# An antibody Fv against prolyl 3-hydroxylase 1

The target was chicken (Gallus gallus) prolyl 3-hydroxylase 1, or P3H1.

Target sequence: SHLVCRTAIDEKQEGRSDNSHEVHVDNCILNAEALVCVKEPPAYTFRDYSAILYLNGDFEGGAFYFTELDAKTQTAEVQPQCGRAVGFSSGSENPHGVKAVTKGQRCAIALWFTL

Starting binder: VH: QVQLQQSGPRLVRPSQTLSLTCAISGDSVSSNSATWSWIRQSPSRGLEWLGRTYYRYKWYNDYAVSVKSRITVNPDTSRNQFTLQLNSVTPEDTALYYCARDYPEYWAFDIWGQGTLVTVSS VL: QSALTQPASVSGSPGQSITISCTGTSSDVGGYNYVSWYQQHPDKAPKVLLYEVSNEPSGVSSRFSGSKSGNTASLTISGLQAEDQADYHCSSYTSSKTYVFGGGTKLTVL

Predicted structure:
Amino acid sequence: SHLVCRTAIDEKQEGRSDNSHEVHVDNCILNAEALVCVKEPPAYTFRDYSAILYLNGDFEGGAFYFTELDAKTQTAEVQPQCGRAVGFSSGSENPHGVKAVTKGQRCAIALWFTL
Amino acid sequence: QVQLQQSGPRLVRPSQTLSLTCAISGDSVSSNSATWSWIRQSPSRGLEWLGRTYYRYKWYNDYAVSVKSRITVNPDTSRNQFTLQLNSVTPEDTALYYCARDYPEYWAFDIWGQGTLVTVSS
Amino acid sequence: QSALTQPASVSGSPGQSITISCTGTSSDVGGYNYVSWYQQHPDKAPKVLLYEVSNEPSGVSSRFSGSKSGNTASLTISGLQAEDQADYHCSSYTSSKTYVFGGGTKLTVL
């Protein structure tokens, strides 16, 4: 598990569209131009299930979102909320990222499971 | 708390083998979550990744194309360290050599050794 | 054999923002979100500033921010301070399961 925090900074971060975490897949190496995710070491190929747990909700932006393999076409978004958990399979079916945190600080715990 | 401590000779003659050691404290060379790299730096080429070793149920190596025919990176689990061997060195191999941990969660080098300046000359 | 292209030097005055570019190819910066940035002061080992294009490790100032468009990644340093004077390097994972680095950028704080 990892504690992950992202803090928005003052006016220079306001209006930015850049993500806090770029789109990736937890158990393979995503190449979004080639539309493939290669499940091989040193990637953590043994991860079968992923979860994040939001530790707070007093921030703006920072939404967790899923995409197609192109890392661009959004398929779902999860609103941050203190105590909310998001669980998903770790494979290529679930590329995901975190949108920009525009105010405050987003903190979450990431968890991975091997079945 | 993870630290990397380098050792090895600072002068190597052309055509000989450059050998360096990186001792790990606070982590294990056989960690299933880390990879262990060698990176060098010279004024003419800047930073240059050379290769790595890592354990994922078995040992793996990946090497930069430019040195693949001459390089070996080996773990030593009993001493919790890893080594660089670069064969048939020339003066172009003169550089500041670093060992580094690549933590694939980051896909970046989050812990670096102190650096060892190796000079290859007659 | 693709080195990432960075400007050799940039300069700025305290309080200003500066941006350092890092241009690669579709086999590295363009294809992967595994771009990282390192700060290196004289006689010191590099220190990671950003990973995964824009993610800040614990203990790194939020004045450092990153972005990527196409084959070019960018590091922006806002609120420039004297201690930011250093060399800056970018790196990317590649389709050959290797890493490549840029040539480095010397930042001078005027």

All structures and outcomes here were computed predictions about the interface, and none was measured.

## The target loop around Pro41

The first mutant combined H:threonine 35 to alanine, H:tyrosine 57 to serine, L:serine 96 to tyrosine and L:lysine 97 to arginine. (H: and L: mark the binder's heavy and light chains, each numbered sequentially; target residues have no prefix.) With these edits, the binder was predicted to hold the target more firmly than the starting design did.

Like the lysine, L:Arg97 lay against Glu40 and hydrogen-bonded to the Pro41 backbone, but it also formed a salt bridge with Glu40. Arginine's broad, charged tip can serve several acceptors at once, which may have helped, although no edit was isolated. The smaller heavy-chain residues gave up contact with Pro42 and a faint touch on Phe46, L:Tyr96 found no steady partner, and L:Tyr34 settled against Ile29. This mutant became the reference, the best design so far and the base for further edits.

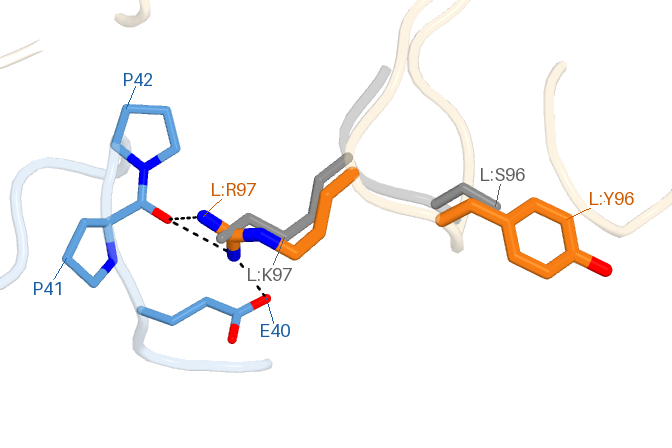
L:lysine 97 to arginine and L:serine 96 to tyrosine, with old side chains gray, new ones orange, and the target's Glu40, Pro41 and Pro42 blue. Dashes in these pictures mark polar contacts in a single prediction; a bond that most other predictions lack is treated as absent in the text.

## The patches at His21 and Tyr44

The second mutant carried H:serine 33 to leucine, H:tyrosine 60 to leucine, L:tyrosine 32 to isoleucine and L:asparagine 55 to glutamine. Relative to the reference, these made an equivalent binder in the prediction, and they were not kept. Both leucines preserved the existing contacts with Tyr44 and Pro41. L:Ile32 reached Asn31 but not Ile29 or Leu30, while L:Gln55 exchanged a hydrogen bond to His21 for bonds to Arg6 and the Ser20 backbone. Gains and losses may have cancelled.

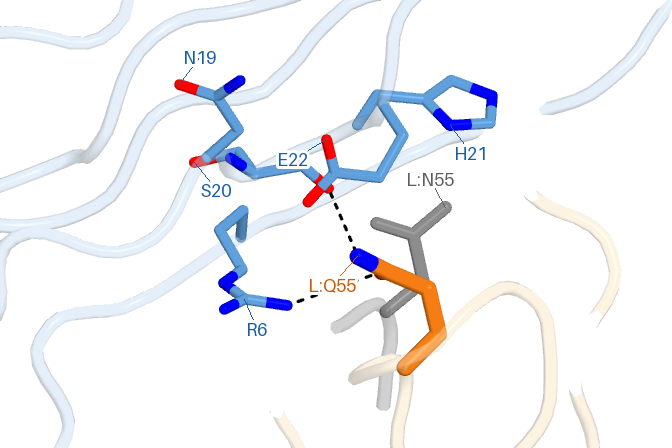
L:asparagine 55 to glutamine, beside the target's Arg6, Ser20 and His21.

Next came H:serine 33 to arginine, H:aspartate 102 to glutamate, L:asparagine 55 to tyrosine, L:serine 91 to threonine and L:tyrosine 96 back to serine. Against the reference, a slight advantage in predicted binding went to the mutant, which took its place.

L:Tyr55 rested against His21, replacing a hydrogen bond with a plausible pairing of rings. H:Arg33 kept the backbone hydrogen bond to Tyr44 but lost the packing there and brought positive charge near Arg47. L:Glu52 lost its bond to His24, and the other edited residues made no steady contact. These mixed changes did not clearly explain the small gain.

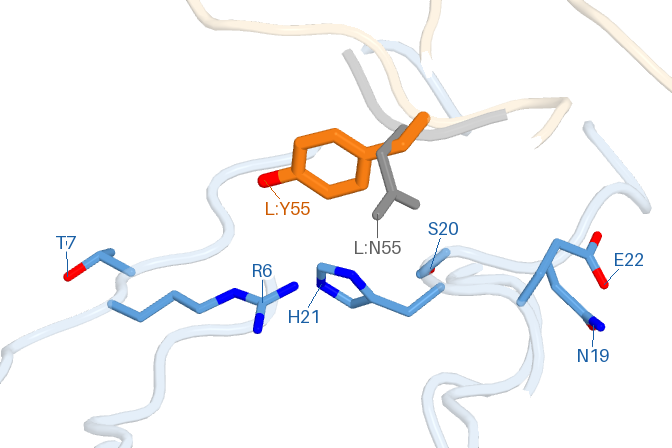
L:asparagine 55 to tyrosine, near the target's Arg6, His21 and Glu22.

## The charges at Glu40 and Arg47

The fourth mutant paired H:arginine 33 to aspartate with L:arginine 97 to lysine. Computed binding persisted essentially unchanged, and the reference stayed. H:Asp33 removed the like-charge pairing with Arg47 and kept the backbone bond to Tyr44. This time L:Lys97 made both the Glu40 salt bridge and the Pro41 bond, so that bridge did not require arginine.

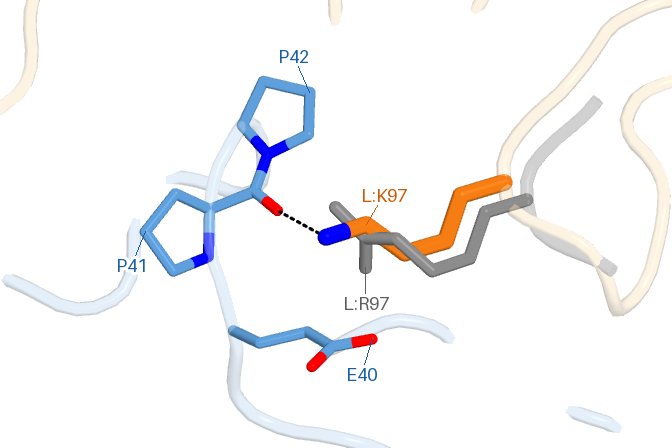
L:arginine 97 to lysine, beside the target's Glu40, Pro41 and Pro42.

The fifth mutant joined L:threonine 91 to serine with L:arginine 97 to lysine. The pair was predicted to be neutral for binding and was left behind. Neither residue at L:91 steadily touched the target. The lysine held the Glu40 salt bridge but missed the Pro41 bond, while L:Glu52 regained its bond to His24. Either positive side chain seemed adequate in this setting.

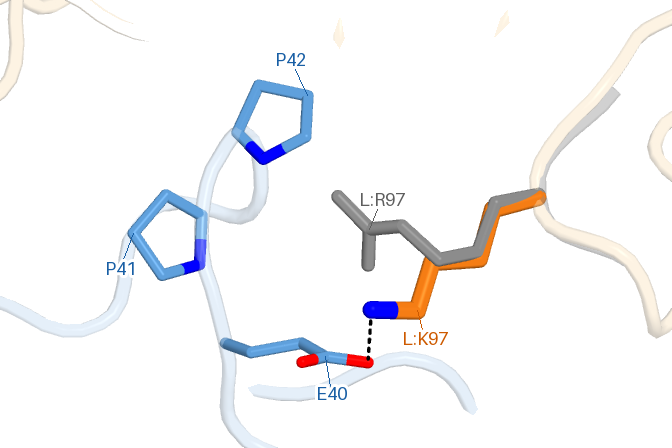
L:arginine 97 to lysine, with the target's Glu40 through Pro42.

H:arginine 33 to aspartate was then tried alone. After this edit, the modelled binder held on about as tightly as the reference, which was retained. The Tyr44 bond survived, as a bond made through the backbone often does. Elsewhere, L:Glu52 gained contacts with Glu22 and His24, and L:Arg97 lost its Pro41 bond. Since reversing the charge achieved so little, repulsion from Arg47 was probably a minor cost.

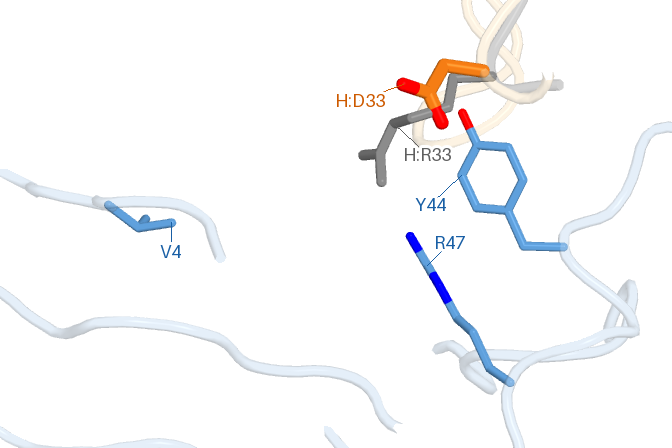
H:arginine 33 to aspartate, near the target's Val4, Tyr44 and Arg47.

## The Asn31 stretch and the proline pair

The seventh mutant combined H:tyrosine 60 to tryptophan and L:tyrosine 32 to methionine. With both, the binder was expected to hold the target more firmly, and it became the reference. H:Trp60 lay on Pro41 as the tyrosine had. Proline rings sit well on aromatic faces, so the wider indole may have offered a better seat. L:Met32 only grazed Ile29, Leu30 and Asn31, giving up the tyrosine's packing and its hydrogen bond to Asn31.

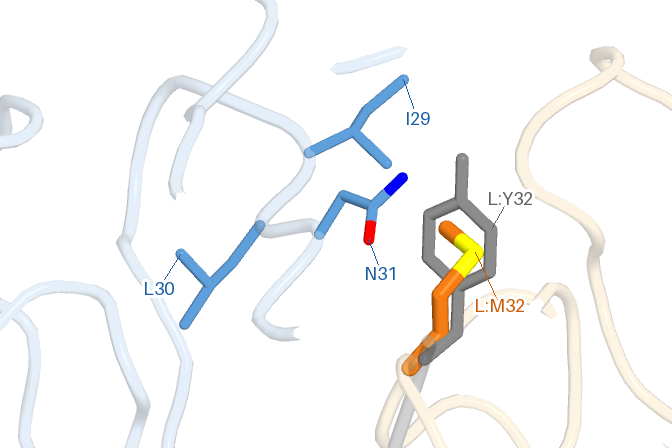
L:tyrosine 32 to methionine, beside the target's Ile29, Leu30 and Asn31.

The eighth mutant carried L:methionine 32 to tyrosine and L:arginine 97 to lysine. Relative to the reference, these made a poorer predicted binder and were dropped. L:Tyr32 recovered its old contacts, and L:Lys97 matched the arginine's. L:Ser26 slipped away from Glu33, but other contacts appeared, so the decline had no clear structural explanation. A fuller set of contacts did not guarantee a better prediction.

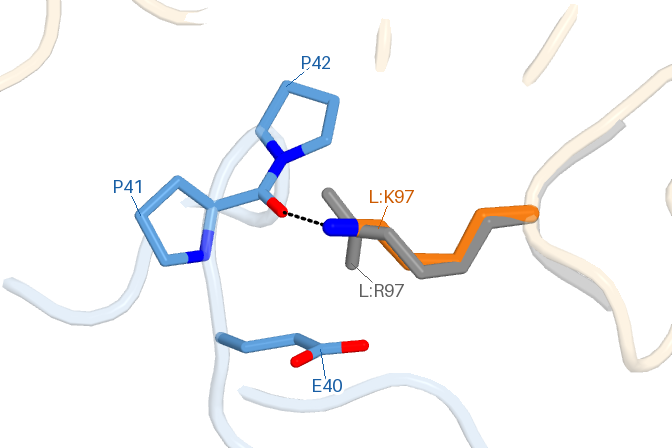
L:arginine 97 to lysine, near the target's Glu40, Pro41 and Pro42.

The ninth mutant paired H:arginine 33 to tyrosine with L:methionine 32 to tyrosine. Against the reference, computed binding was a tie, and neither edit was adopted. In this reference H:Arg33 lay against Tyr44 and Phe46; the tyrosine did likewise and kept the backbone bond, without placing a charge beside Arg47. L:Tyr32 again covered Ile29 through Asn31, while H:Asn32 lost Phe46 and L:Ser26 lost Glu33.

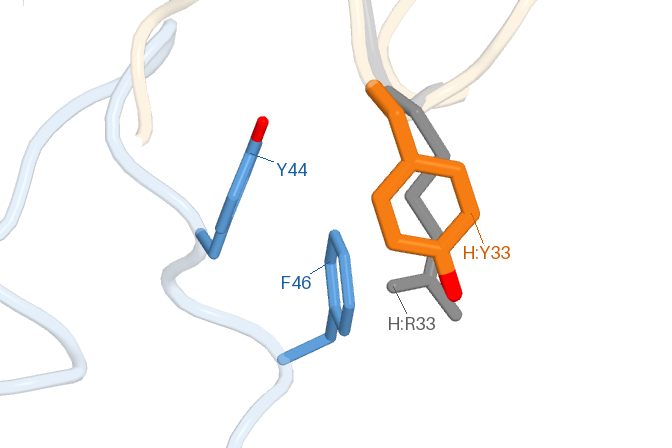
H:arginine 33 to tyrosine, beside the target's Tyr44 and Phe46.

Then came H:arginine 56 to asparagine with L:arginine 97 to tyrosine. Predicted binding deteriorated, so the reference stood. The shorter H:Asn56 still touched Pro41 but lost both the packing on Pro42 and the bond to its backbone. L:Tyr97 moved onto Ile29 and Val38, abandoning the Glu40 salt bridge and the Pro41 bond. Long hydrogen-bond donors probably suited this loop's carbonyls and acidic side chain, though the cost could not be divided between the edits.

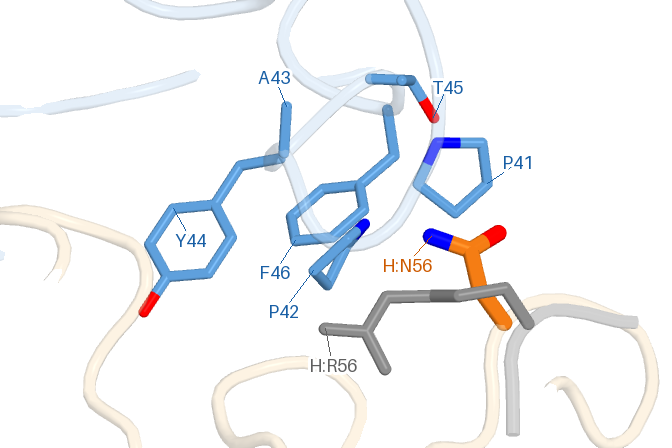
H:arginine 56 to asparagine, along the target's Pro41 through Phe46.

L:methionine 32 to tyrosine was next made alone. It was predicted to be neutral for binding, and methionine stayed. The ring restored packing on Ile29 through Asn31 and the Asn31 hydrogen bond, while L:Ser26 lost Glu33 and L:Arg97 lost its Pro41 bond.

This tie pointed to H:Trp60 as the likely source of the seventh mutant's gain. It also suggested that the eighth mutant's decline involved L:Lys97, in that background or together with L:Tyr32, even though lysine had been tolerated earlier.

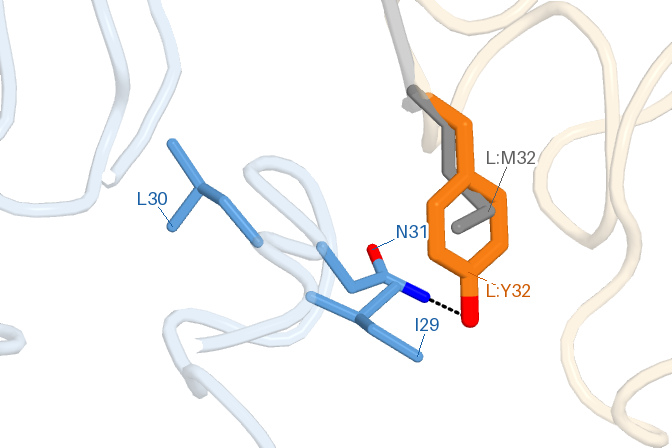
L:methionine 32 to tyrosine, with the target's Ile29, Leu30 and Asn31.

## The heavy-chain loops around Tyr44

The twelfth mutant combined H:arginine 33 to tyrosine and H:alanine 34 to tyrosine. After these edits, the modelled binder held on more tightly than the reference, and both were carried forward. H:Tyr33 kept the contacts with Tyr44 and Phe46 and removed the charge near Arg47. H:Tyr34, like the alanine, had no steady target partner. Elsewhere, H:Tyr54 bonded to the Pro41 backbone, L:Met32 settled on Asn31, and H:Asn32 left Phe46.

Because H:Tyr33 had already appeared in a tie, H:Tyr34 or the combination may have helped indirectly, perhaps by shaping the loop. The contacts did not establish how.

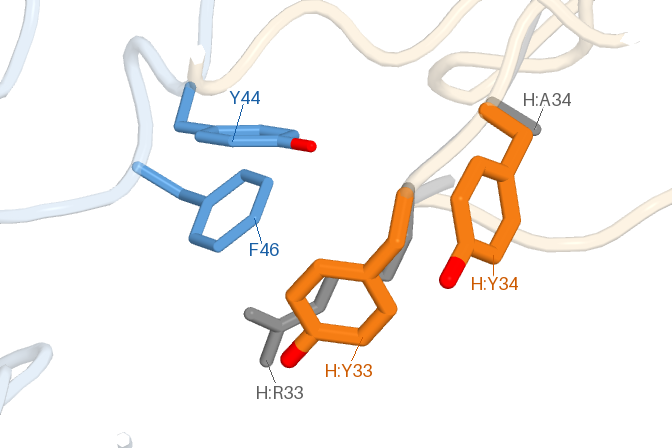
H:arginine 33 to tyrosine and H:alanine 34 to tyrosine, near the target's Tyr44 and Phe46.

The thirteenth mutant carried H:glutamate 105 to serine and L:glycine 31 to phenylalanine. With these edits, the binder was predicted to hold the target far less firmly, and both were discarded. It could not be placed reliably on the target, so only the old contacts offered clues.

H:Glu105 had formed a salt bridge with Arg47, bonded through its backbone to Tyr44, and lain against Tyr44 and Trp112. Serine lacks both the charge and the reach. L:Gly31 had met Ala32 backbone to backbone, a close approach that a bulky ring might obstruct. Either edit, or both, could have been responsible.

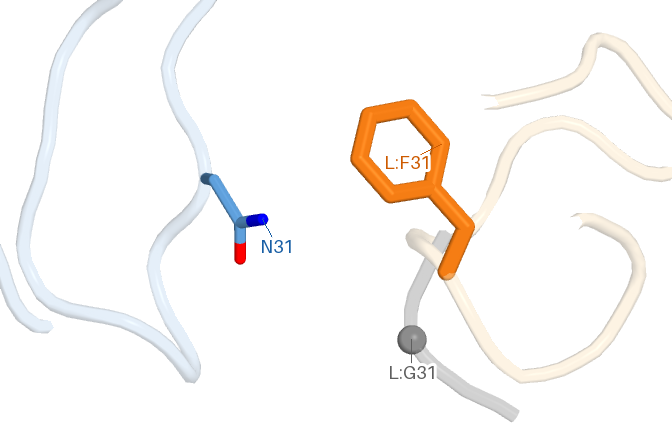
L:glycine 31 to phenylalanine near the target's Asn31, with the old binder laid onto the new pose.

The fourteenth mutant changed H:proline 104 to methionine. Relative to the reference, this made a poorer binder in the prediction, and proline was kept. Methionine still touched Pro42 and Tyr44 and added a backbone bond to Tyr44, while Phe46 gained other partners. However, the bonds from H:Tyr54 to Pro41 and from H:Tyr106 to His2 disappeared, as did the contact between L:Met32 and Asn31. Proline's rigidity may have held the loop in a shape that served the wider interface.

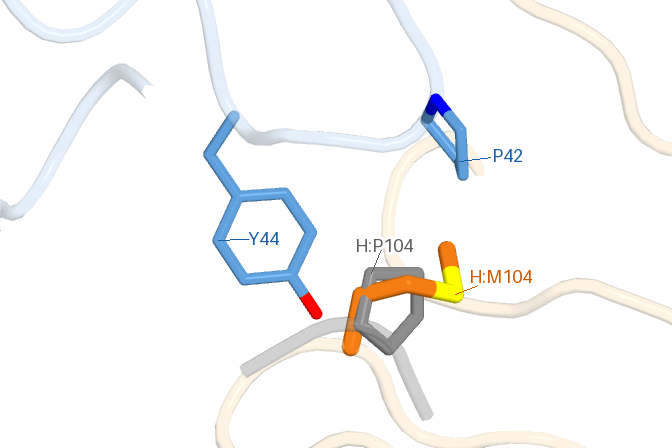
H:proline 104 to methionine, beside the target's Pro42 and Tyr44.

## The whole interface

The twelfth mutant was the best overall, with a confidently modelled interface and far better predicted binding than the start. It differed from the start by H:Tyr33, H:Tyr34, H:Ala35, H:Ser57, H:Trp60, H:Glu102, L:Met32, L:Tyr55, L:Thr91 and L:Arg97.

Final binder: VH: QVQLQQSGPRLVRPSQTLSLTCAISGDSVSSNYYAWSWIRQSPSRGLEWLGRTYYRSKWWNDYAVSVKSRITVNPDTSRNQFTLQLNSVTPEDTALYYCAREYPEYWAFDIWGQGTLVTVSS VL: QSALTQPASVSGSPGQSITISCTGTSSDVGGMNYVSWYQQHPDKAPKVLLYEVSYEPSGVSSRFSGSKSGNTASLTISGLQAEDQADYHCTSYTSSRTYVFGGGTKLTVL

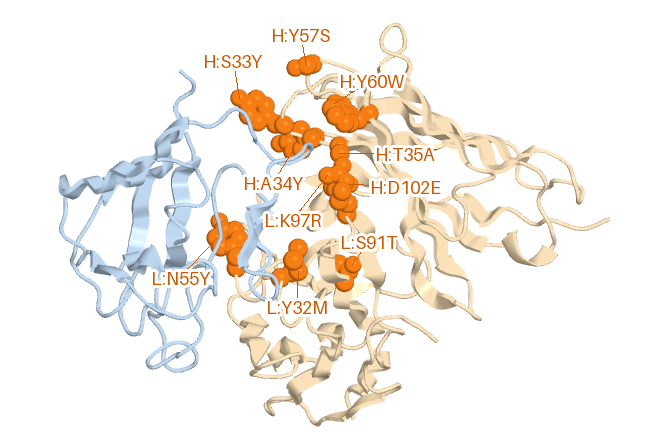
The final complex, with the target pale blue, the binder pale orange, and side chains that differ from the start as orange spheres.

The predictions favored surrounding the target's Glu40 to Arg47 loop with rings and long polar side chains. H:Tyr54, H:Trp60 and H:Trp107 offered aromatic faces to its prolines, H:Arg56 and L:Arg97 reached its backbone, and L:Arg97 and H:Glu105 met its charged ends. They also favored a rigid H:Pro104 and the tyrosine pair at H:33 and H:34. On the light-chain side, the best design kept a small L:Gly31 against Ala32 and an aromatic L:Tyr55 on His21, though neither was tested alone.

H:33 and L:32 tolerated varied side chains, whereas lysine at L:97 was less dependable than arginine. The predictions argued against methionine at H:104, against replacing the arginines at H:56 and L:97 together, and most strongly against shortening H:Glu105 while adding bulk at L:31.